Side-chain changes in an antibody Fv designed against a thioredoxin-like protein

A tryptophan flanked by two tyrosines in a surface loop marks the site considered here. It belongs to a thioredoxin-like fold domain-containing protein from Bacillota, the target of a designed antibody Fv. All structures and outcomes below are a model's predictions, plausible but not verified by measurement.

Target sequence: MTELLYFRLNNCPYCRQAEKYLEELTEENPGYKSISIRYIDEDRQTELANSFDYWYVPCFFLRDKKLHEGAASKRDIKAVLDAADREISKTTAPSAR

Starting Fv: VH: EVQLVESGGGLVQPGRSLRLSCTASGFLDDRFVMSWVRQAPGKGLEWVAEILKKGDRIHTEYAESVKGRFTISRDDSKSIVYLQMNSLRTEDTALYYCTRSLRLGYDDDEIDDNDRDVWGKGTTVTVSS VL: DIQMTQSPSSVSASVGDRVTITCRASQSITNVLNWYQQKPGKAPKLLIYAASNLLSGVPSRFSGSGSGTDFTLTISSLQPEDFASYFCQQLYRFPRTFGGGTKVEME

Backbone model:
Amino acid sequence: MTELLYFRLNNCPYCRQAEKYLEELTEENPGYKSISIRYIDEDRQTELANSFDYWYVPCFFLRDKKLHEGAASKRDIKAVLDAADREISKTTAPSAR
Amino acid sequence: EVQLVESGGGLVQPGRSLRLSCTASGFLDDRFVMSWVRQAPGKGLEWVAEILKKGDRIHTEYAESVKGRFTISRDDSKSIVYLQMNSLRTEDTALYYCTRSLRLGYDDDEIDDNDRDVWGKGTTVTVSS
Amino acid sequence: DIQMTQSPSSVSASVGDRVTITCRASQSITNVLNWYQQKPGKAPKLLIYAASNLLSGVPSRFSGSGSGTDFTLTISSLQPEDFASYFCQQLYRFPRTFGGGTKVEME
Repeated sequence: MTELLYFRLNNCPYCRQAEKYLEELTEENPGYKSISIRYIDEDRQTELANSFDYWYVPCFFLRDKKLHEGAASKRDIKAVLDAADREISKTTAPSAR
Repeated sequence: EVQLVESGGGLVQPGRSLRLSCTASGFLDDRFVMSWVRQAPGKGLEWVAEILKKGDRIHTEYAESVKGRFTISRDDSKSIVYLQMNSLRTEDTALYYCTRSLRLGYDDDEIDDNDRDVWGKGTTVTVSS
Repeated sequence: DIQMTQSPSSVSASVGDRVTITCRASQSITNVLNWYQQKPGKAPKLLIYAASNLLSGVPSRFSGSGSGTDFTLTISSLQPEDFASYFCQQLYRFPRTFGGGTKVEME
């Protein structure tokens, strides 16, 4: 249900690096596979990309909340995945009684 | 090929204002960032300001040394970028380059490598009593 | 501000020499670093972006490496047209800080 939005460009070296870290982190912790990631190509979905408040790719949003913008370290990508994981846990946890 | 031509430099007294212009012969669309970079005589390079747009939105950034005194703006209908320089100081003395660069993250196969990062020849600003 | 410490400030070298120029960032910039060449009286020219990506038309004797805080520009066999000043620039955070430059001059 909750999707991690990932704004990118096809030939972006910083996006390639982020995607490498996504792959590495998911292999190291398969629990991250439960995170639905929607890849949004800024060149092909330009109107959608322009409706979000960012300037630099790679860029990650969870709904309307920006999690990261710009070139990312592996630690940055892990923080994005952990934040998304926390939100998924909230939406699947029993409601407080 | 894209060319950038700066103008508006000159000799001015401290406290005065100048407006630099940068006329581009090519595209100033969302793929590109326009910047001003300066070089004091015999010194290194200093990034001054940049401007880019994304759809109808404009983003500007400034070096701390010029914040509040300099304003970067653009007129896409004329393919011109401006640098309004107010309250000029002697330390603003430099050759001012206009640059056009691909926005970070773009690597567009359609753009000639010679057009990925373009610099003008610069315009000289001298601030002296 | 991210400080870029570039060294050496100058090097005297001969044609055929291997020249190594380094930049150190005061904090991690991942790989968001450009290298420029500037010849006297000319505007800078981009050689390398994202630390290691050569622009087409840049001779293969130029190479860039590094990630994080330590970066290197290498000229494997110096040619007469390579005598110039070289600058690194980080583009990870504002302001887009340049290194102090390295002048490569004929011995």

Binder residues are labelled HC (heavy chain) or LC (light chain), and unlabelled residues are the target's. Numbering is sequential along each chain and follows no antibody scheme. Each candidate is made from, and compared with, the parent sequence, meaning the best design up to that point.

1. LC Y92→F is predicted to be tolerated. Without its hydroxyl, this CDR-L3 ring still rests against A71 and also reaches A72. LC R93 gains a salt bridge to D76, while HC R103 loses contact with W55 and Y56, and LC N31 with Y14. Gains and losses may cancel, and the starting design remains the parent sequence.

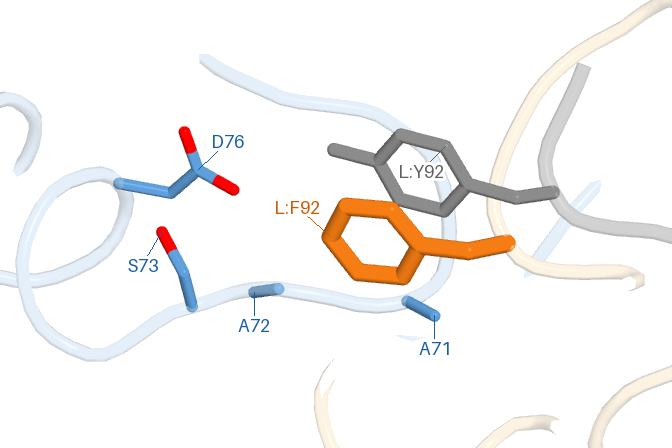
LC Y92→F, with the old side chain in gray, the new one in orange and target A71, A72, S73 and D76 in blue. Throughout, dashed lines are the polar contacts of just the one model drawn; only those that persist from model to model count as bonds in the text.

2. HC K54→S + HC G105→A is predicted to be severely damaging. In the parent sequence, the CDR-H2 lysine hydrogen-bonds to the backbone of A49, F52 and Y54, and the CDR-H3 glycine grazes L9, C12, Y14 and V57. The candidate cannot be placed reliably on the target, so its contacts are unknown. Serine may be too short, or the added methyl may crowd the site. Neither change is kept.

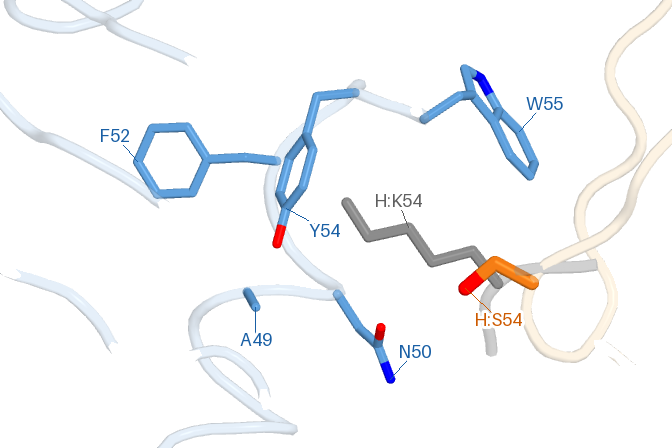
HC K54→S beside target A49, N50, F52, Y54 and W55.

3. With HC L28→I + HC R31→K, predicted binding is essentially unchanged. Both CDR-H1 changes conserve side-chain character, and neither position makes lasting contact with the target before or after. The parent sequence stands.

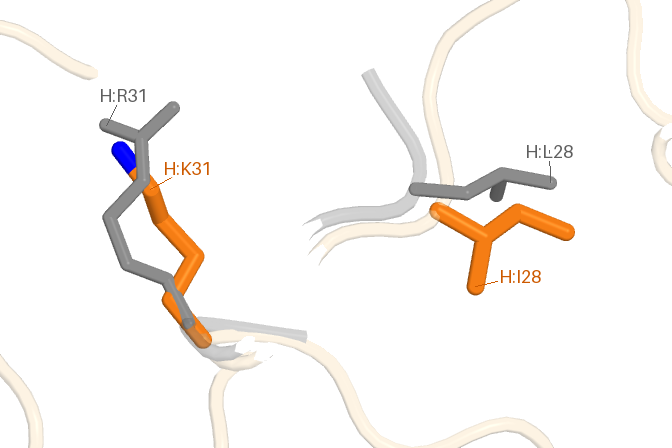
HC L28→I + HC R31→K, with no target residue near enough to draw.

4. HC R57→Y + HC L104→V is expected to reduce affinity. The CDR-H2 arginine forms a salt bridge with D53 and a hydrogen bond to the F52 backbone, and lies against W55. Tyrosine keeps only the W55 contact. In CDR-H3, valine meets Y14 and Y56 as leucine does, so the lost polar contacts are the likelier cause, although the changes are not separated. Both are dropped.

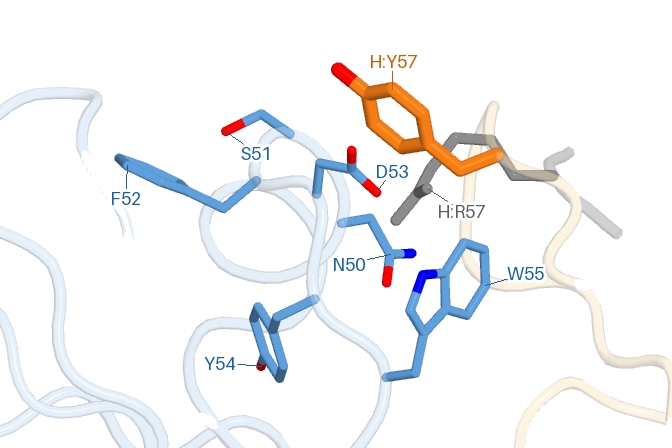
HC R57→Y along the target segment from N50 to W55.

5. HC I58→V leaves predicted binding about the same. Either side chain only brushes W55 from CDR-H2, so the removed methyl probably contributes little. HC R103 loses its packing against Y56 at no evident cost, and the parent sequence is retained.

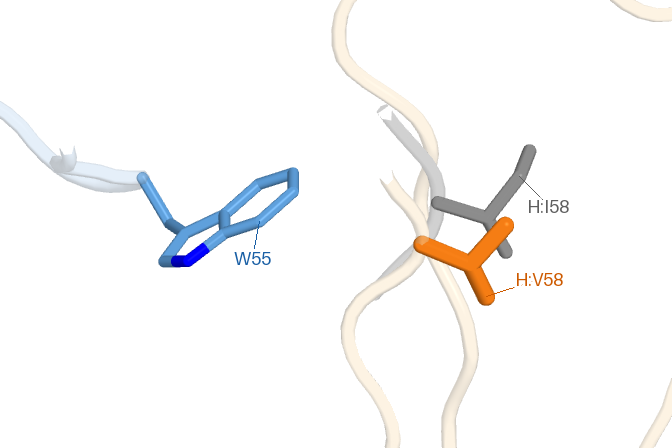
HC I58→V near target W55.

6. HC L52→I + LC Y92→F is predicted to boost binding. Isoleucine preserves the CDR-H2 packing against W55 and Y56, and phenylalanine again extends to A72. New hydrogen bonds join HC R57 to the N50 backbone, HC D107 to N11 and LC R93 to the A71 backbone, while HC R103 leaves Y56 and LC N31 leaves Y14. Because the LC change alone is neutral, the benefit plausibly comes from the branching of isoleucine or from the combination. This candidate becomes the parent sequence.

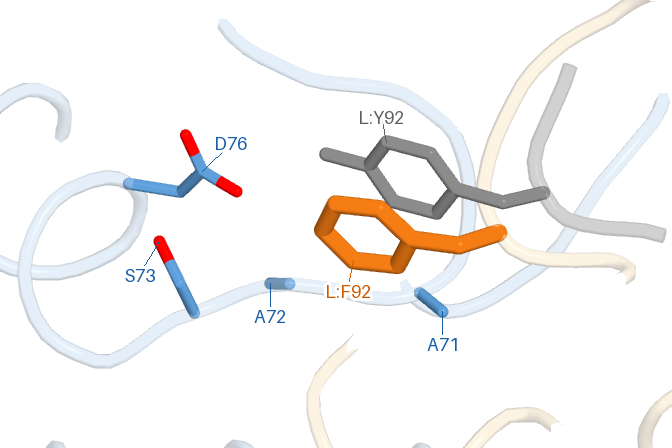
LC Y92→F beside target A71, A72, S73 and D76.

7. The candidate with HC R57→A + LC T30→D is expected to be a weaker binder. Alanine still touches W55 but gives up the D53 salt bridge and the backbone hydrogen bonds to N50 and F52. In CDR-L1, aspartate trades the threonine's contacts with Q17 and S73 for a hydrogen bond to Y21, and LC R93 loses its bond to A71. As in candidate 4, removing the arginine may be costly, but the second change could share the blame. Neither is carried forward.

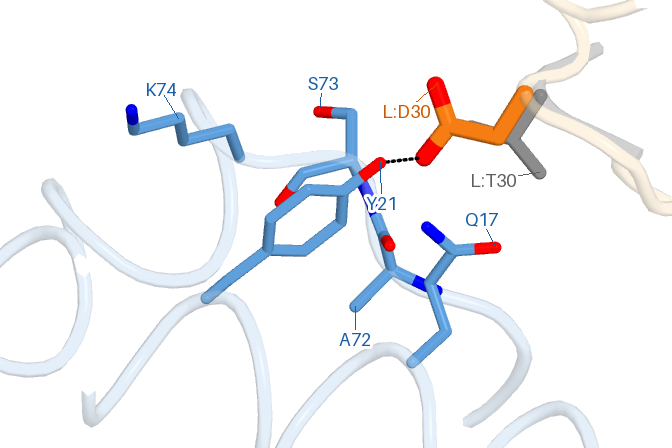
LC T30→D with target Q17, Y21, A72, S73 and K74.

8. HC I58→D is predicted to be tolerated. Aspartate skims W55 just as isoleucine does, and HC Y106 stops packing against E42. That a charge can replace a hydrocarbon suggests this position is largely outside the packed interface. The parent sequence stays as it is.

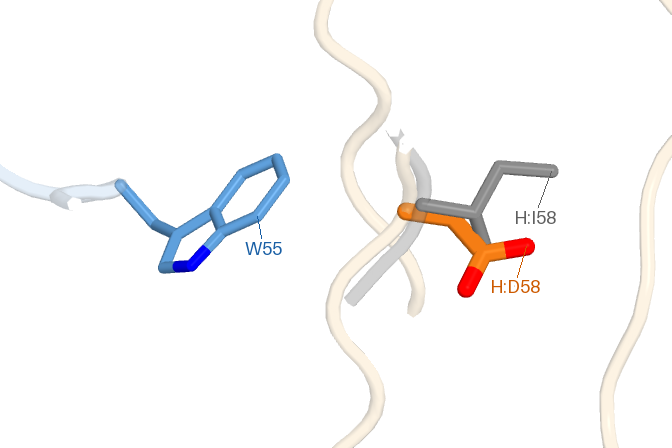
HC I58→D near target W55.

9. HC I52→W is predicted to diminish binding. The indole keeps the packing against W55 and Y56 and adds a hydrogen bond to Y56. However, HC K54, HC R57 and HC R103 lose their backbone hydrogen bonds to F52, N50 and W55, respectively, although HC R57 finds another at Y54. The larger ring probably displaces its neighbours, showing how a local gain can cost more elsewhere. Isoleucine stays.

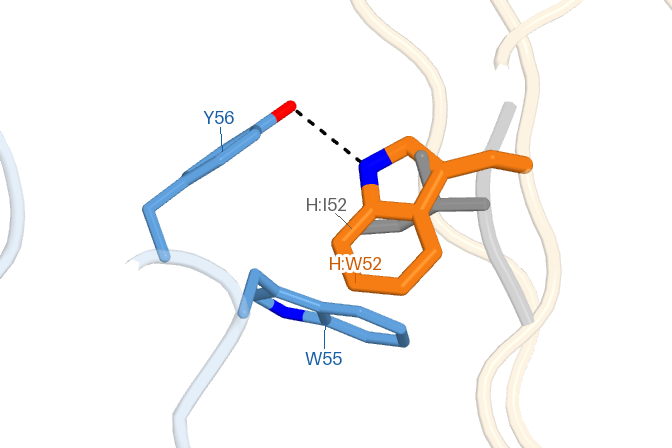
HC I52→W against target W55 and Y56.

10. LC N53→D is expected to enhance affinity. The CDR-L2 asparagine has no persistent target contact, and aspartate only just reaches P13. Elsewhere, HC Y106 loses packing against E42 and HC D107 its hydrogen bond to N11. These contacts do not explain the gain, though a longer-range electrostatic effect is possible. The change enters the parent sequence.

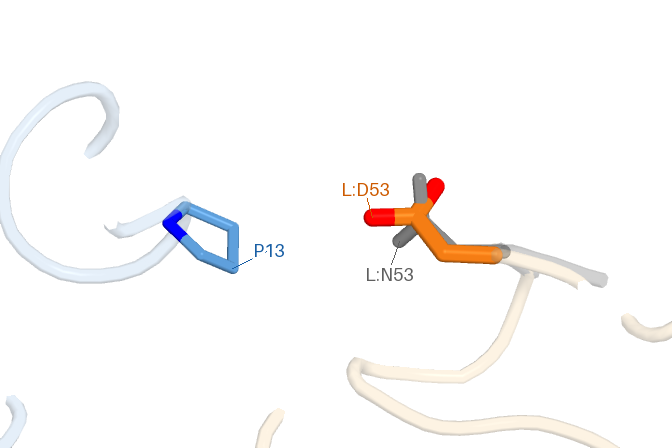
LC N53→D near target P13.

11. With HC V33→I + HC I58→D, predicted binding is improved. The longer CDR-H1 side chain comes into glancing contact with Y56, the aspartate remains at the fringe of W55, and HC H59 loses a hydrogen bond to W55. Since the aspartate alone is neutral in an earlier background, isoleucine may help by filling space beside Y56, but it is not tested by itself. Both changes are carried forward.

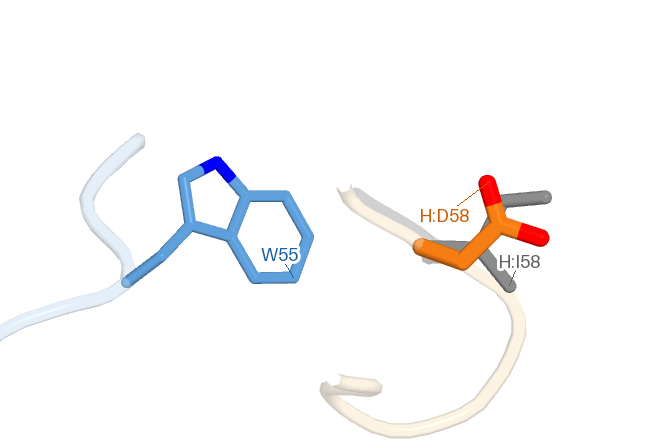
HC I58→D beside target W55.

12. HC N114→D is expected to leave affinity much as it is. Although the position lies in CDR-H3, neither the amide nor the acid engages the target consistently, and the added charge has no apparent partner there. The change is not adopted.

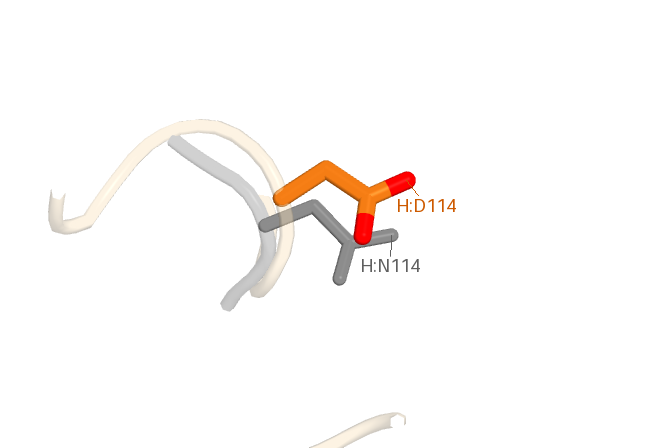
HC N114→D, with no target residue close enough to show.

13. LC F94→A is predicted to diminish binding sharply. The CDR-L3 phenyl ring lies against Y56, and alanine is too small to maintain that contact. LC F92 also loses A72, LC R93 its salt bridge to D76, and HC K54 its packing against Y54. A hydrogen bond from LC R96 to Y56 does not compensate. This single change suggests that the ring both covers Y56 and steadies the wider interface, and phenylalanine is retained.

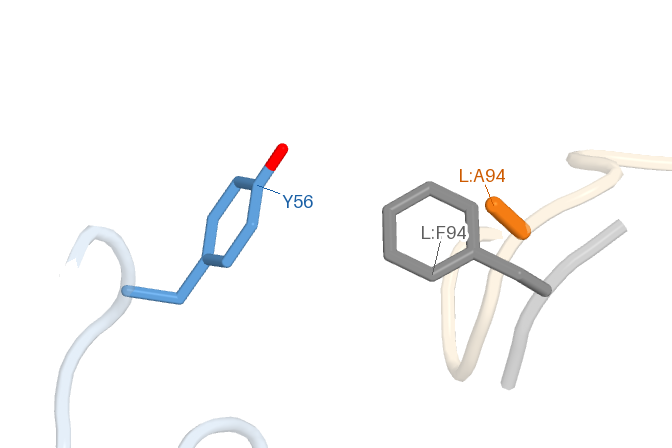
LC F94→A beside target Y56.

14. For HC K53→R + HC G55→K, predicted binding is about unchanged. These CDR-H2 positions flank HC K54 but contribute little contact: arginine grazes W55 as lysine does, and the new lysine just reaches N50. HC K54 loses packing against Y54 while keeping its hydrogen bonds. The parent sequence stands.

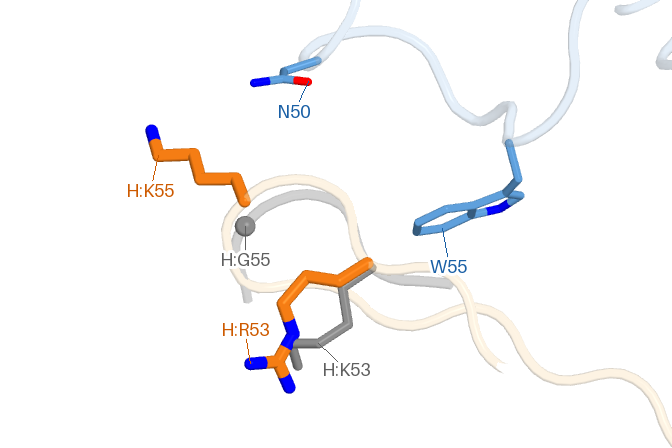
HC K53→R + HC G55→K with target N50 and W55.

15. HC K54→A + HC L104→Y is expected to give a much weaker binder. Alanine retains only packing against W55, with no amine to bond to the backbone of A49, F52 and Y54. In CDR-H3, tyrosine keeps the leucine's contact with Y14 but loses P13. The parallel with candidate 2 points to the lysine, without clearing the tyrosine. Both changes are discarded.

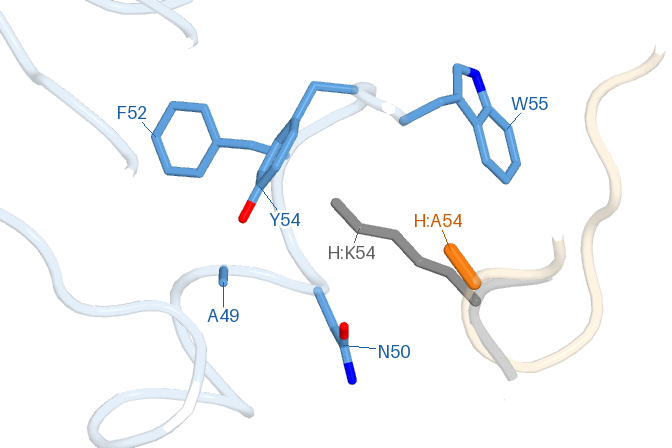
HC K54→A beside target A49, N50, F52, Y54 and W55.

16. HC D56→E is predicted to be tolerated. The change lengthens a CDR-H2 side chain while conserving its charge, and neither acid holds a contact with the target. The parent sequence keeps aspartate.

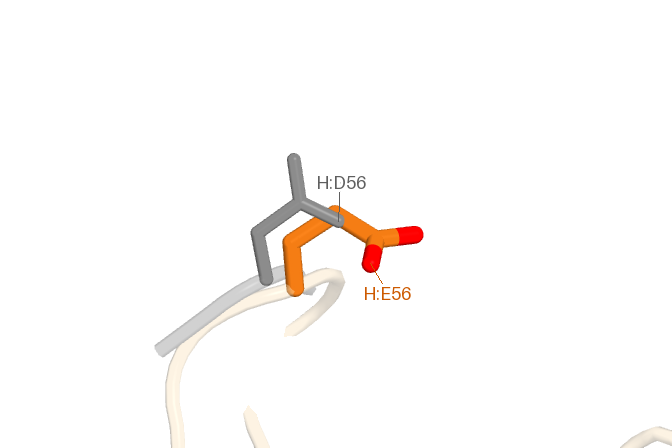
HC D56→E, with no target residue within drawing range.

17. HC K54→Q + HC Y106→W is expected to reduce affinity greatly. Glutamine hydrogen-bonds to N50 but does not reproduce the lysine's bonds to A49, F52 and Y54, and HC R57 loses its bond to the N50 backbone. In CDR-H3, tryptophan lies against L9, E42 and D43 but lacks the tyrosine's hydrogen bond to E42. A neutral amide seems a poor substitute for a charged amine among backbone carbonyls, although either change may contribute. Neither is kept.

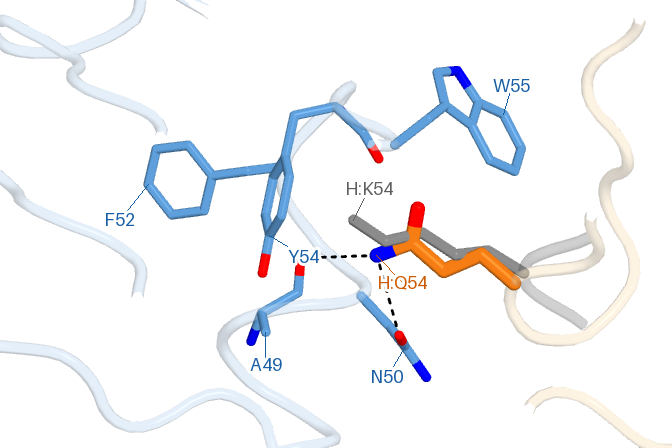
HC K54→Q with target A49, N50, F52, Y54 and W55.

18. With HC I52→Y + HC Y106→R, predicted binding is strongly reduced. The new tyrosine contacts W55 but no longer Y56. Arginine forms salt bridges with E42 and D43 yet abandons L9, and HC H59 gains a hydrogen bond to W55. The added polar contacts apparently fail to repay the lost hydrophobic packing. As in candidate 9, an aromatic ring may fit poorly at HC position 52, though its share is unresolved here. The parent sequence is retained.

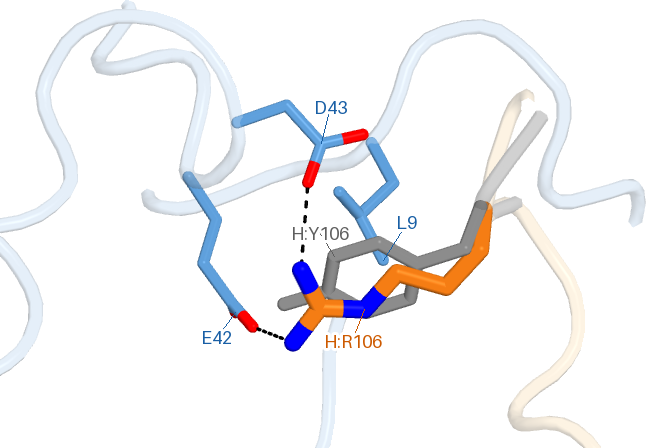
HC Y106→R beside target L9, E42 and D43.

The best design overall is candidate 11, which carries HC V33→I + HC L52→I + HC I58→D + LC N53→D + LC Y92→F. It is expected to be a much stronger binder than the starting Fv, and its interface is modelled with moderate confidence.

Final Fv: VH: EVQLVESGGGLVQPGRSLRLSCTASGFLDDRFIMSWVRQAPGKGLEWVAEIIKKGDRDHTEYAESVKGRFTISRDDSKSIVYLQMNSLRTEDTALYYCTRSLRLGYDDDEIDDNDRDVWGKGTTVTVSS VL: DIQMTQSPSSVSASVGDRVTITCRASQSITNVLNWYQQKPGKAPKLLIYAASDLLSGVPSRFSGSGSGTDFTLTISSLQPEDFASYFCQQLFRFPRTFGGGTKVEME

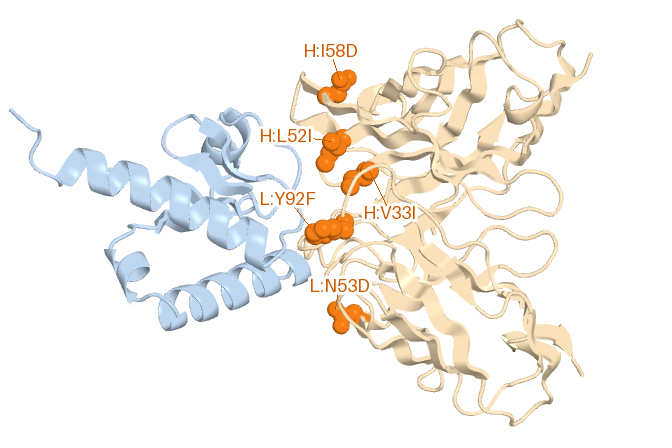
The whole final complex, with the target in pale blue, the binder in pale orange and the side chains that differ from the start as orange spheres.

For this target, the predictions favor a binder that surrounds W55 and Y56 with well-fitted hydrophobic side chains. The clearest preferences are for phenylalanine over alanine at LC position 94 and for a branched aliphatic residue over a bulky ring at HC position 52. They also favor long, positively charged donors along the adjoining backbone: HC K54 for A49, F52 and Y54, and HC R57 for N50, F52 and the D53 carboxylate. Every candidate lacking either residue fares worse, though always with a second change present.

Around this core, the favored design hydrogen-bonds to Y56 through HC E50, pairs E42 with HC R103 and D76 with LC R93, and uses HC Y106 both to cover L9 and to bond to E42. HC L104 lies over P13 and Y14, and LC F92 over A71 and A72. Aspartate is preferred at LC position 53, and possibly isoleucine at HC position 33, whereas most other peripheral changes make little difference. The predictions argue against shortening or neutralizing the CDR-H2 donors, crowding W55 and Y56, or removing the ring beside Y56, even when a new hydrogen bond appears in exchange.